# Side-chain changes in a nanobody designed against Cas2

The target was the CRISPR-associated endoribonuclease Cas2: MAYLVDYDIADPKRLRKVAWACEDFGLRKQYSVFFCRLSATDLVRLRSRLYDIVDLDRDQVLFRATLQAVRGPDQGNRAADRAA

The starting binder was a nanobody of 125 residues: QVQLVESGGGSVQAGGSLRLSCAASGTVSSIFIMGWFRQAPGKEREGVAALITRDGRTYYADSVKGRFTVSLDNAKNTVYLQMNSLKPEDTALYYCAATLGLPRRRFSESQFNYWGQGTQVTVSA

Predicted complex (target, then binder):
Amino acid sequence: MAYLVDYDIADPKRLRKVAWACEDFGLRKQYSVFFCRLSATDLVRLRSRLYDIVDLDRDQVLFRATLQAVRGPDQGNRAADRAA
Amino acid sequence: QVQLVESGGGSVQAGGSLRLSCAASGTVSSIFIMGWFRQAPGKEREGVAALITRDGRTYYADSVKGRFTVSLDNAKNTVYLQMNSLKPEDTALYYCAATLGLPRRRFSESQFNYWGQGTQVTVSA
Repeated sequence: MAYLVDYDIADPKRLRKVAWACEDFGLRKQYSVFFCRLSATDLVRLRSRLYDIVDLDRDQVLFRATLQAVRGPDQGNRAADRAA
Repeated sequence: QVQLVESGGGSVQAGGSLRLSCAASGTVSSIFIMGWFRQAPGKEREGVAALITRDGRTYYADSVKGRFTVSLDNAKNTVYLQMNSLKPEDTALYYCAATLGLPRRRFSESQFNYWGQGTQVTVSA
């Protein structure tokens, strides 16, 4: 399933950790938005890592299911990353 | 995806109790937080209570703390809202909601992916 992962993190250190975790699962589309194609297992893994990082008093992470193809509005992809 | 069905609403006198249920079906393993919102006539929908499915942590609006209890039956994928010491101001449509993500503790409805149709709770003086 394809997801947009959209986060709002108040602390710069936590923000970097969140972004680094998302990079293992998908491709950045905007400053705080990743496009991730996640199995049910991958969703649980990513969310578990993010839960250990964030402060829910100040931070949020939204997962929105989408039908948009991986090659849609962003051509920065893992294949290009791996080949580089 | 996820479907949510509420039940247990009704009419009760002030001081009484009601127990709401919300049964989840579909891809329920993907749910991280289940919760309850309510909307009184002419008011905006507000968060009431929520439960993190992984560790059982709960959160409550200040207006219901000590009176309402949210709980989860994992075997049935059902969340409950036990409402005690009900007051007329608790009268509202109560909605079950679920999210895949990590909403802020003082969460808004925009942070939730899935919603039920609502169940009416009416508390008479």

Everything said here about structures and binding comes from computational prediction, not measurement. Residues are numbered sequentially along each chain, without an antibody numbering scheme.

The site on the target combined a helical face (Ala40 to Asp52), a loop (Val54 to Asp59) and strands carrying Tyr3, Asp8 and Gln60 to Phe63. The binder's CDR1 and CDR2 loops met the helix around target Arg47 and Tyr51, while CDR3 reached across helix, loop and strands. All changes were made in the binder, and each mutant was compared with the parent, the best design up to that point.

## Phenylalanine 32 to methionine

This CDR1 mutant underperformed the starting design by a wide margin in silico. Phe32 had rested against target Arg47 and Tyr51, whereas methionine reached only the arginine. The pose shifted, and although new contacts formed, binder Ile52 and Arg57 also lost hold of that tyrosine. A rigid, flat ring probably supported this patch better than a flexible chain could. The change was dropped.

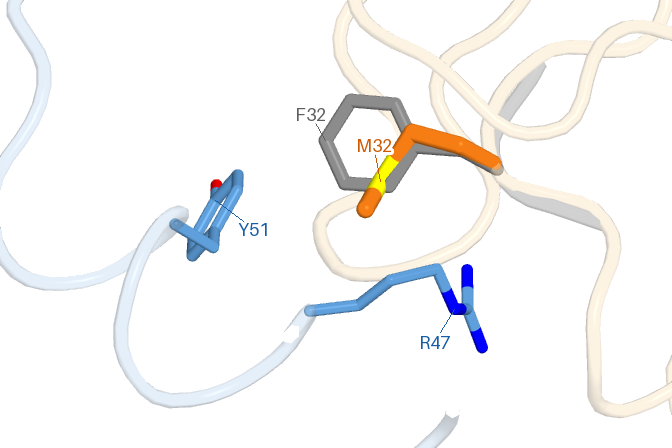
Phenylalanine 32 to methionine near target Arg47 and Tyr51, with the old binder laid onto the new pose (old side chain gray, new one orange, target residues blue). Here and below, any dashes link polar atoms that lie close in one sampled model; the discussion ignores those that don't recur across predictions.

## Serine 30 to isoleucine

With this CDR1 change, the design was expected to be a stronger binder. Ser30 had offered a backbone hydrogen bond to target Arg47. Isoleucine kept it and added contact with target Ala40, suggesting that a hydrophobic side chain suited this end of the helix. Elsewhere, binder Gln1 met target Met1, and binder Ile52 slipped off target Tyr51. The mutant became the parent.

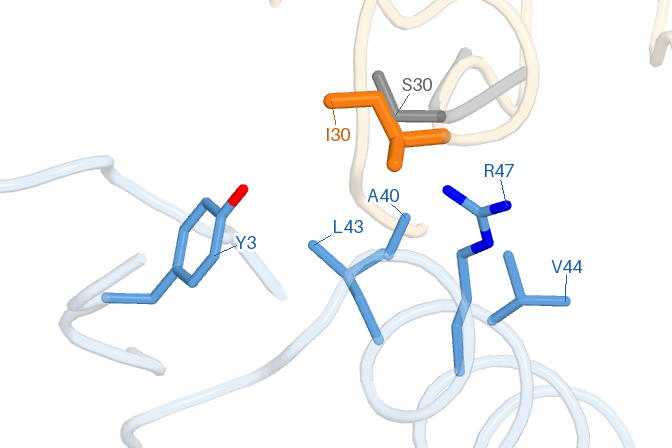
Serine 30 to isoleucine, with target Tyr3, Ala40, Leu43, Val44 and Arg47.

## Arginine 54 to glutamine, proline 103 to isoleucine, asparagine 113 to aspartate

Together these performed about as well as the parent in silico. In CDR2, Gln54 stayed against target Tyr51 but lacked arginine's hydrogen bond to target Ser48. In CDR3, position 103 remained peripheral, and Asp113 gave up a hydrogen bond to the backbone of target Phe63. Those bonds were either dispensable or offset, perhaps by binder Asp55 settling against the tyrosine. The parent was retained.

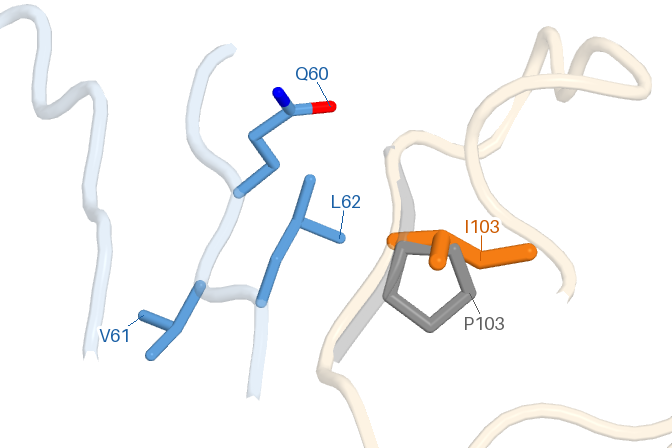
Proline 103 to isoleucine beside target Gln60, Val61 and Leu62.

## Isoleucine 30 to tyrosine, arginine 57 to leucine, proline 103 to tryptophan, arginine 105 to phenylalanine

A far weaker binder was expected from this set, which was discarded. No reliable placement on the target emerged, so only the parent's contacts offered clues. Leucine could not replace the hydrogen bond from Arg57 in CDR2 to target Tyr51, nor phenylalanine the salt bridge from Arg105 in CDR3 to target Asp57. The large rings at 30 and 103 may also have crowded the interface.

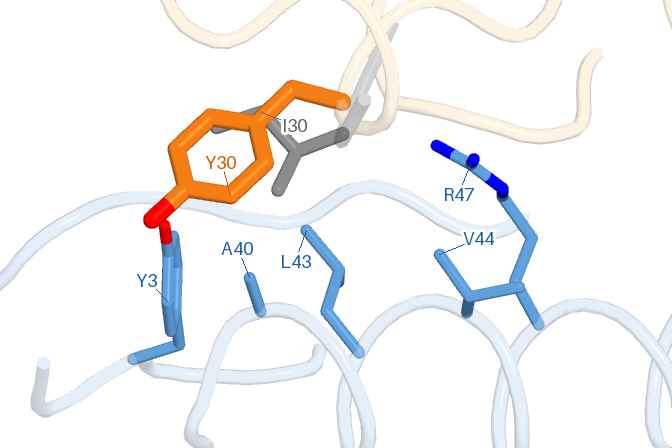
Isoleucine 30 to tyrosine among target Tyr3, Ala40, Leu43, Val44 and Arg47.

## Isoleucine 31 to valine, aspartate 55 to lysine, glycine 101 to leucine

In silico, this mutant greatly underperformed, and its position on the target was uncertain. Asp55 in CDR2 had hydrogen-bonded to target Tyr51, and lysine reversed its charge. Ile31 and Gly101 had only grazed the target, but leucine at 101 may have needed more room than CDR3 had there. No single cause could be separated out, and the parent stayed.

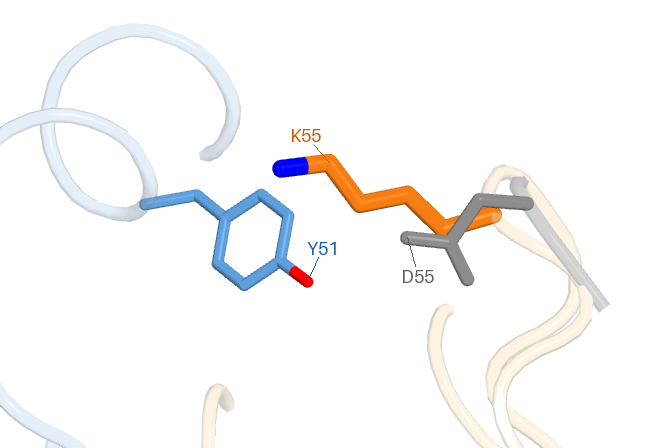
Aspartate 55 to lysine near target Tyr51, with the mutant laid onto the parent's pose.

## Isoleucine 30 to asparagine, isoleucine 31 to serine, leucine 102 to glutamate, asparagine 113 to lysine

Predicted binding was much weaker, and the set was rejected. The model gave no dependable complex. In the parent, Leu102 of CDR3 had nestled among target Arg47, Leu50, Tyr51 and Val61. Burying a carboxylate in such a largely nonpolar pocket is usually costly, making glutamate a plausible culprit, although both CDR1 isoleucines had also become polar.

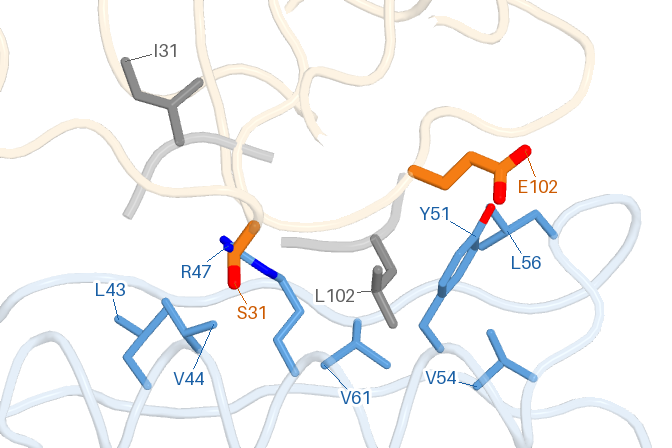
Leucine 102 to glutamate and isoleucine 31 to serine, laid onto the parent's pose, with target Leu43, Val44, Arg47, Tyr51, Val54, Leu56 and Val61.

## Arginine 54 to glutamine, glycine 101 to serine, arginine 106 to valine, asparagine 113 to aspartate

This combination outperformed the parent in silico and replaced it. Where glycine had hardly met the target, Ser101 in CDR3 lay against target Leu62 and hydrogen-bonded to the backbone of Phe63. A small hydroxyl group is well suited to reaching an exposed strand edge. Gln54 and Asp113 again lost their predecessors' hydrogen bonds, and neither residue at 106 had a lasting contact.

Binder Ile52 and Asp55 closed against target Tyr51, while binder Arg105 let go of target Leu56 and Asp57. Serine offered the most direct explanation for the gain, but it was never tested alone.

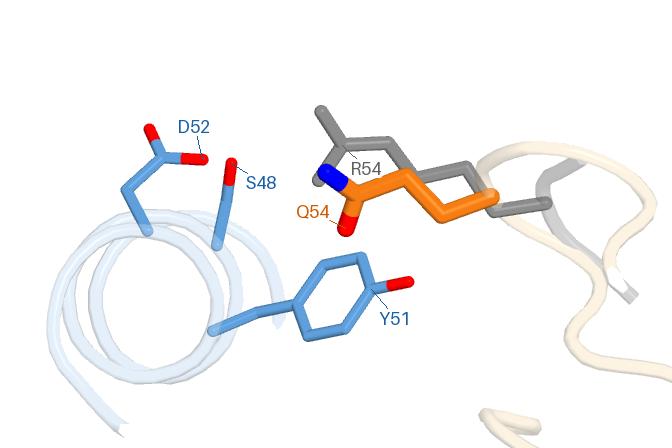
Arginine 54 to glutamine near target Ser48, Tyr51 and Asp52.

## Threonine 27 to alanine

The change made no appreciable difference in silico. Thr27, at the edge of CDR1, had only brushed target Ala40, and alanine had no consistent contact. The position apparently contributed little, and threonine was kept.

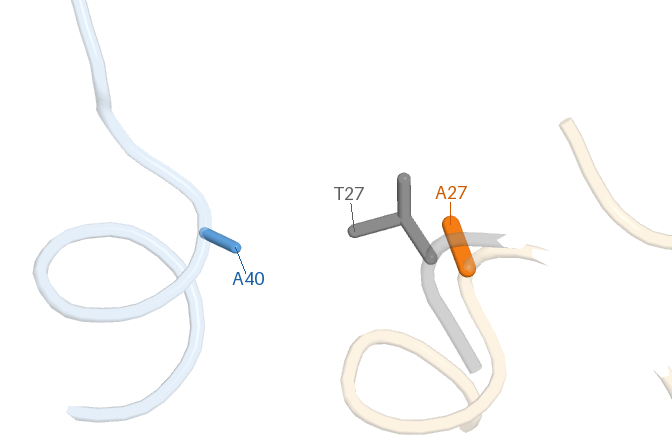
Threonine 27 to alanine near target Ala40.

## Phenylalanine 32 to lysine, aspartate 55 to asparagine, leucine 100 to isoleucine

These changes were expected to make a much weaker binder and were not kept. The mutant could not be placed with confidence. Lysine removed the CDR1 ring and would have brought positive charge near target Arg47. The other changes were subtler but also affected contacts: Asp55 had engaged target Tyr51, and Leu100 in CDR3 had fitted against target Tyr3, Leu43 and Phe63, where isoleucine's different branching might fit less well.

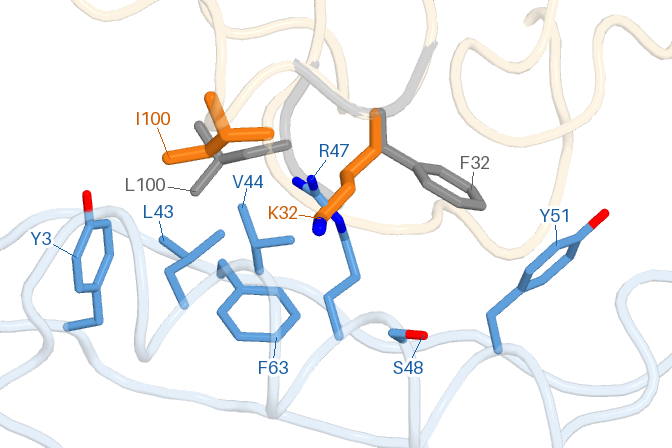
Leucine 100 to isoleucine and phenylalanine 32 to lysine, laid onto the parent's pose, with target Tyr3, Leu43, Val44, Arg47, Ser48, Tyr51 and Phe63.

## Glutamine 54 to valine, leucine 102 to phenylalanine, glutamine 111 to proline, aspartate 113 to asparagine

Expected binding was about level with the parent's, so none was adopted. Phe102 preserved leucine's contacts, including the backbone pairing with target Val61, and also reached target Val54. The pocket thus seemed able to take a larger hydrophobic group. Val54 of the binder still met target Tyr51, and position 113 stayed marginal. Pro111 remained against target Leu62 but lost the hydrogen bond to Gln60. Gains and losses here and elsewhere may have cancelled.

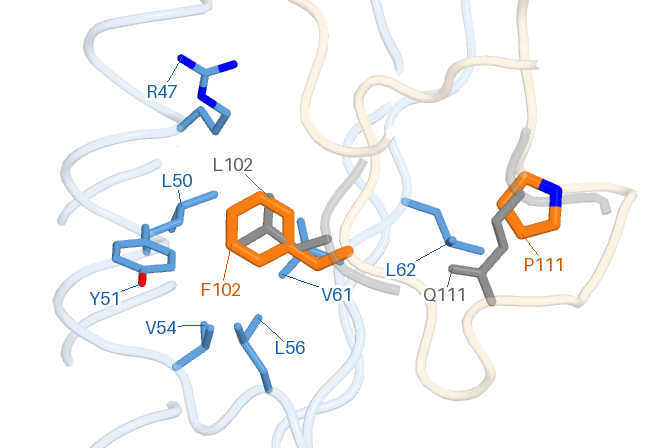
Leucine 102 to phenylalanine and glutamine 111 to proline, with target Arg47, Leu50, Tyr51, Val54, Leu56, Val61 and Leu62.

## Isoleucine 31 to serine, phenylalanine 32 to histidine, arginine 57 to tyrosine, leucine 100 to lysine

The mutant underperformed severely in silico, with no trustworthy binding arrangement, and the parent stood. Ile31 and Arg57 had been at the fringe of the interface, so the other changes were likelier causes. Lys100 would have put a charge against hydrophobic target Tyr3, Leu43 and Phe63, while His32 offered target Arg47 and Tyr51 a smaller, more polar ring.

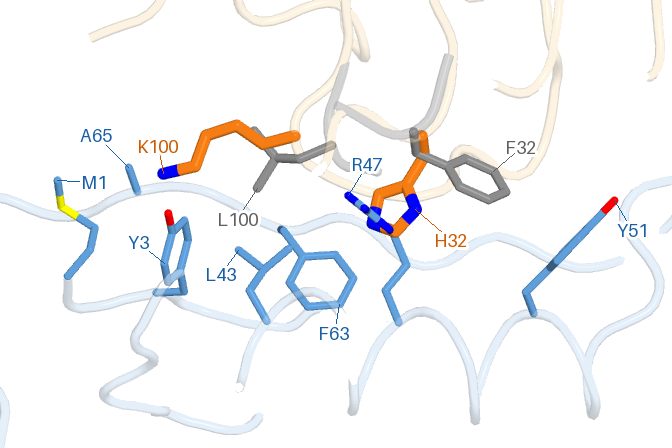
Leucine 100 to lysine and phenylalanine 32 to histidine, laid onto the parent's pose, with target Met1, Tyr3, Leu43, Arg47, Tyr51, Phe63 and Ala65.

## Glutamine 111 to leucine

This CDR3 mutant roughly matched the parent in silico and was not carried forward. Leucine kept contact with target Leu62 and traded the hydrogen bond to target Gln60 for nonpolar contact, while the backbone of binder Arg104 gained a bond to that glutamine. As with proline, a polar side chain appeared optional here.

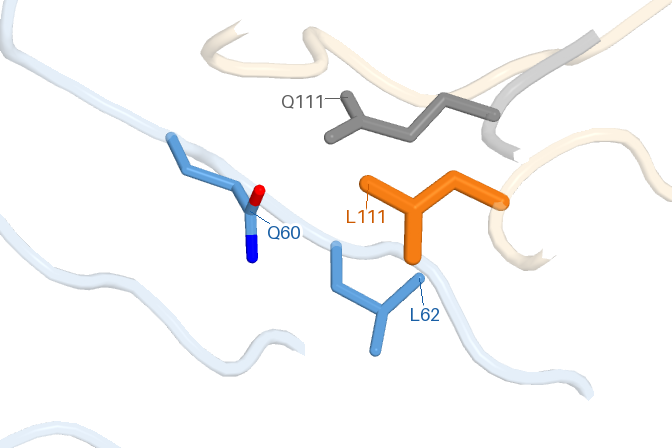
Glutamine 111 to leucine beside target Gln60 and Leu62.

## Isoleucine 30 to arginine, phenylalanine 32 to leucine, tyrosine 59 to isoleucine, proline 103 to glutamate

The result was expected to be a far weaker binder and was set aside. Its placement was unresolved, leaving the causes open. CDR1 had lost both its aromatic ring and the isoleucine against target Ala40. Arg30 might have been repelled by target Arg47, and Glu103 by the acidic target loop around Asp59. Tyr59 in CDR2 had only skimmed target Leu56.

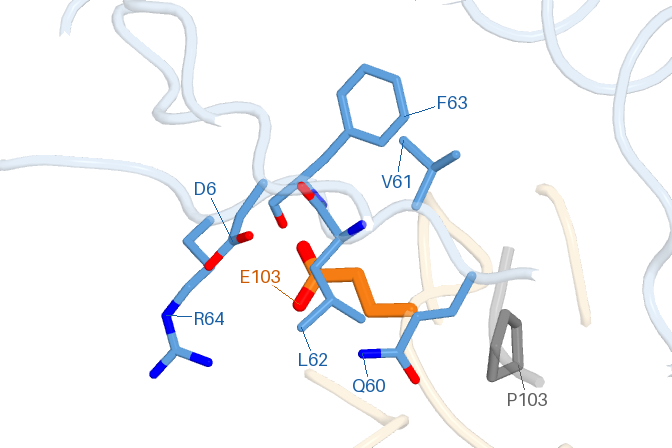
Proline 103 to glutamate, laid onto the parent's pose, with target Asp6, Gln60, Val61, Leu62, Phe63 and Arg64.

## Isoleucine 52 to methionine

Methionine at this CDR2 position underperformed isoleucine in silico, and the change was dropped. It retained contact with target Tyr51 and even reached target Leu56, so the contacts did not explain the decline. Possibly the stiffer, branched isoleucine held the local structure better.

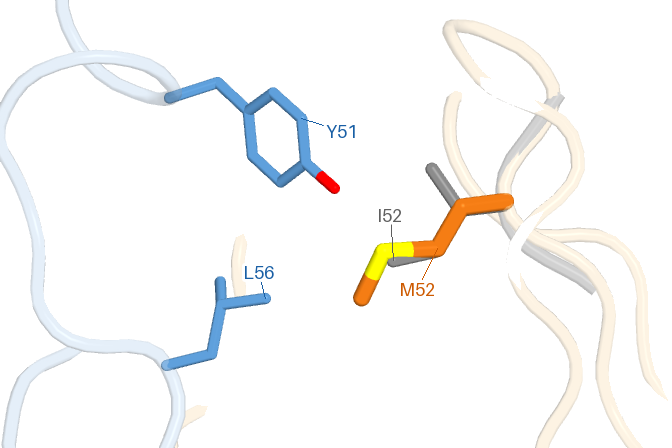
Isoleucine 52 to methionine with target Tyr51 and Leu56.

## Proline 103 to isoleucine, arginine 105 to asparagine, phenylalanine 112 to tyrosine

These CDR3 changes were expected to give a stronger binder, and the mutant became the parent. Ile103, like proline, only skirted the target, and positions 105 and 112 had no persistent contact before or after. The differences lay elsewhere: binder Arg104 gained contact with target Asp57 and a backbone hydrogen bond to Gln60, which binder Gln111 released. The backbone of binder Ser29 also bonded to target Arg47. An indirect effect on loop shape was plausible, but no one change could be credited.

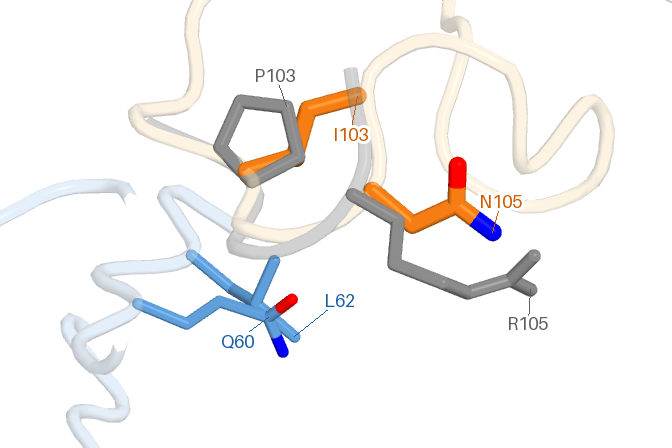
Proline 103 to isoleucine and arginine 105 to asparagine, with target Gln60 and Leu62.

## Isoleucine 31 to valine, phenylalanine 32 to leucine, aspartate 55 to glycine, isoleucine 103 to phenylalanine

Here the mutant fell far below the parent in silico and was rejected. Leu32, like methionine before it, touched target Arg47 but missed Tyr51, and Gly55 lost aspartate's hold on the same tyrosine. Val31 stayed marginal. Phe103 gained contact with target Gln60, but binder Leu100 and Leu102 each lost an interaction with target Arg47. The pattern suggested a loosened grip on the helix.

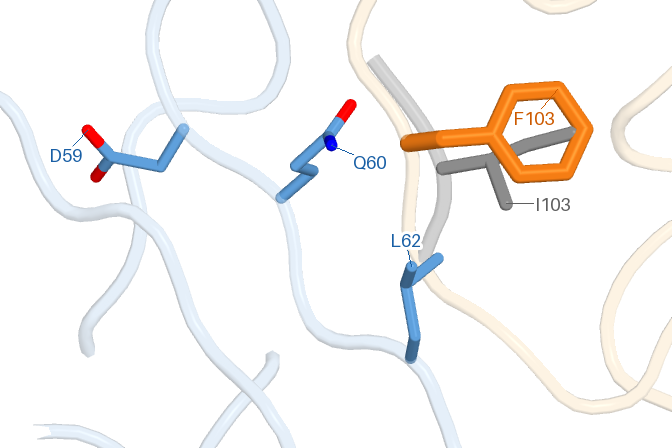
Isoleucine 103 to phenylalanine near target Asp59, Gln60 and Leu62.

## Isoleucine 31 to aspartate, phenylalanine 32 to glutamine, serine 101 to leucine, arginine 104 to histidine

Much weaker binding was predicted, with no credible complex, and the parent was kept. Arg104 in CDR3 had formed a salt bridge with target Asp8 and stretched along target Asp57 to Gln60. Histidine, shorter and mostly neutral, was unlikely to do the same. Leu101 also removed the hydroxyl near target Phe63, and CDR1 lost its ring, so the blame could not be assigned.

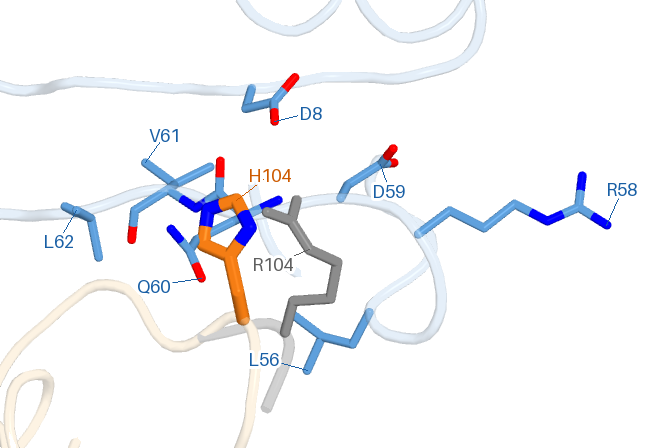
Arginine 104 to histidine, laid onto the parent's pose, with target Asp8, Leu56, Arg58, Asp59, Gln60, Val61 and Leu62.

## The final design

The best design overall had this sequence: QVQLVESGGGSVQAGGSLRLSCAASGTVSIIFIMGWFRQAPGKEREGVAALITQDGRTYYADSVKGRFTVSLDNAKNTVYLQMNSLKPEDTALYYCAATLSLIRNVFSESQYDYWGQGTQVTVSA

It carried Ile30, Gln54, Ser101, Ile103, Asn105, Val106, Tyr112 and Asp113. It far outperformed the starting design in silico, and its interface was predicted with confidence. In this model, binder Ile30 also reached target Leu43, and Gln54 hydrogen-bonded to target Ser48.

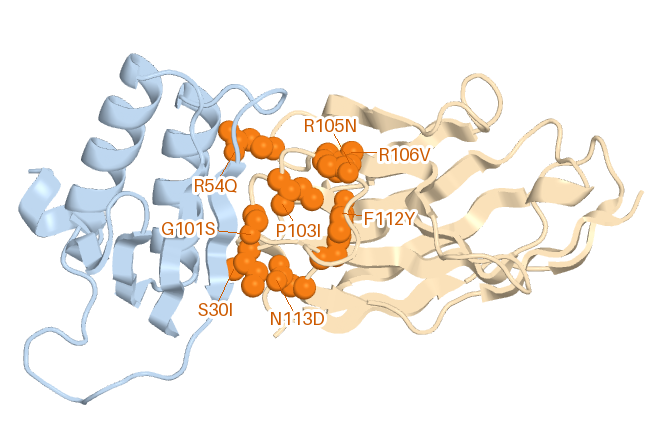
The final complex, with the target pale blue, the binder pale orange and side chains that differ from the start as orange spheres.

## What this target wants from a binder

On the helix, the predictions favored phenylalanine at binder position 32, spanning target Arg47 and Tyr51, and isoleucine at 30, facing target Ala40 and Leu43. Isoleucine was preferred over methionine at 52. Each of these had support from a single change. Binder Asp55 added a hydrogen bond to target Tyr51, while backbone groups bonded to Arg47.

In CDR3, the favored designs had hydrophobic residues at 100 and 102, a small polar serine at 101 beside the target strand, and arginine at 104 reaching target Asp8. That evidence came from contacts and combined changes, so it was less certain. Positions 27, 54, 111 and 113 tolerated substitutions.

The predictions argued most clearly against replacing Phe32. More tentatively, they disfavored charge at 100 or 102, leucine at 101, and loss of Asp55 or Arg104. An extra contact did not by itself mean stronger predicted binding.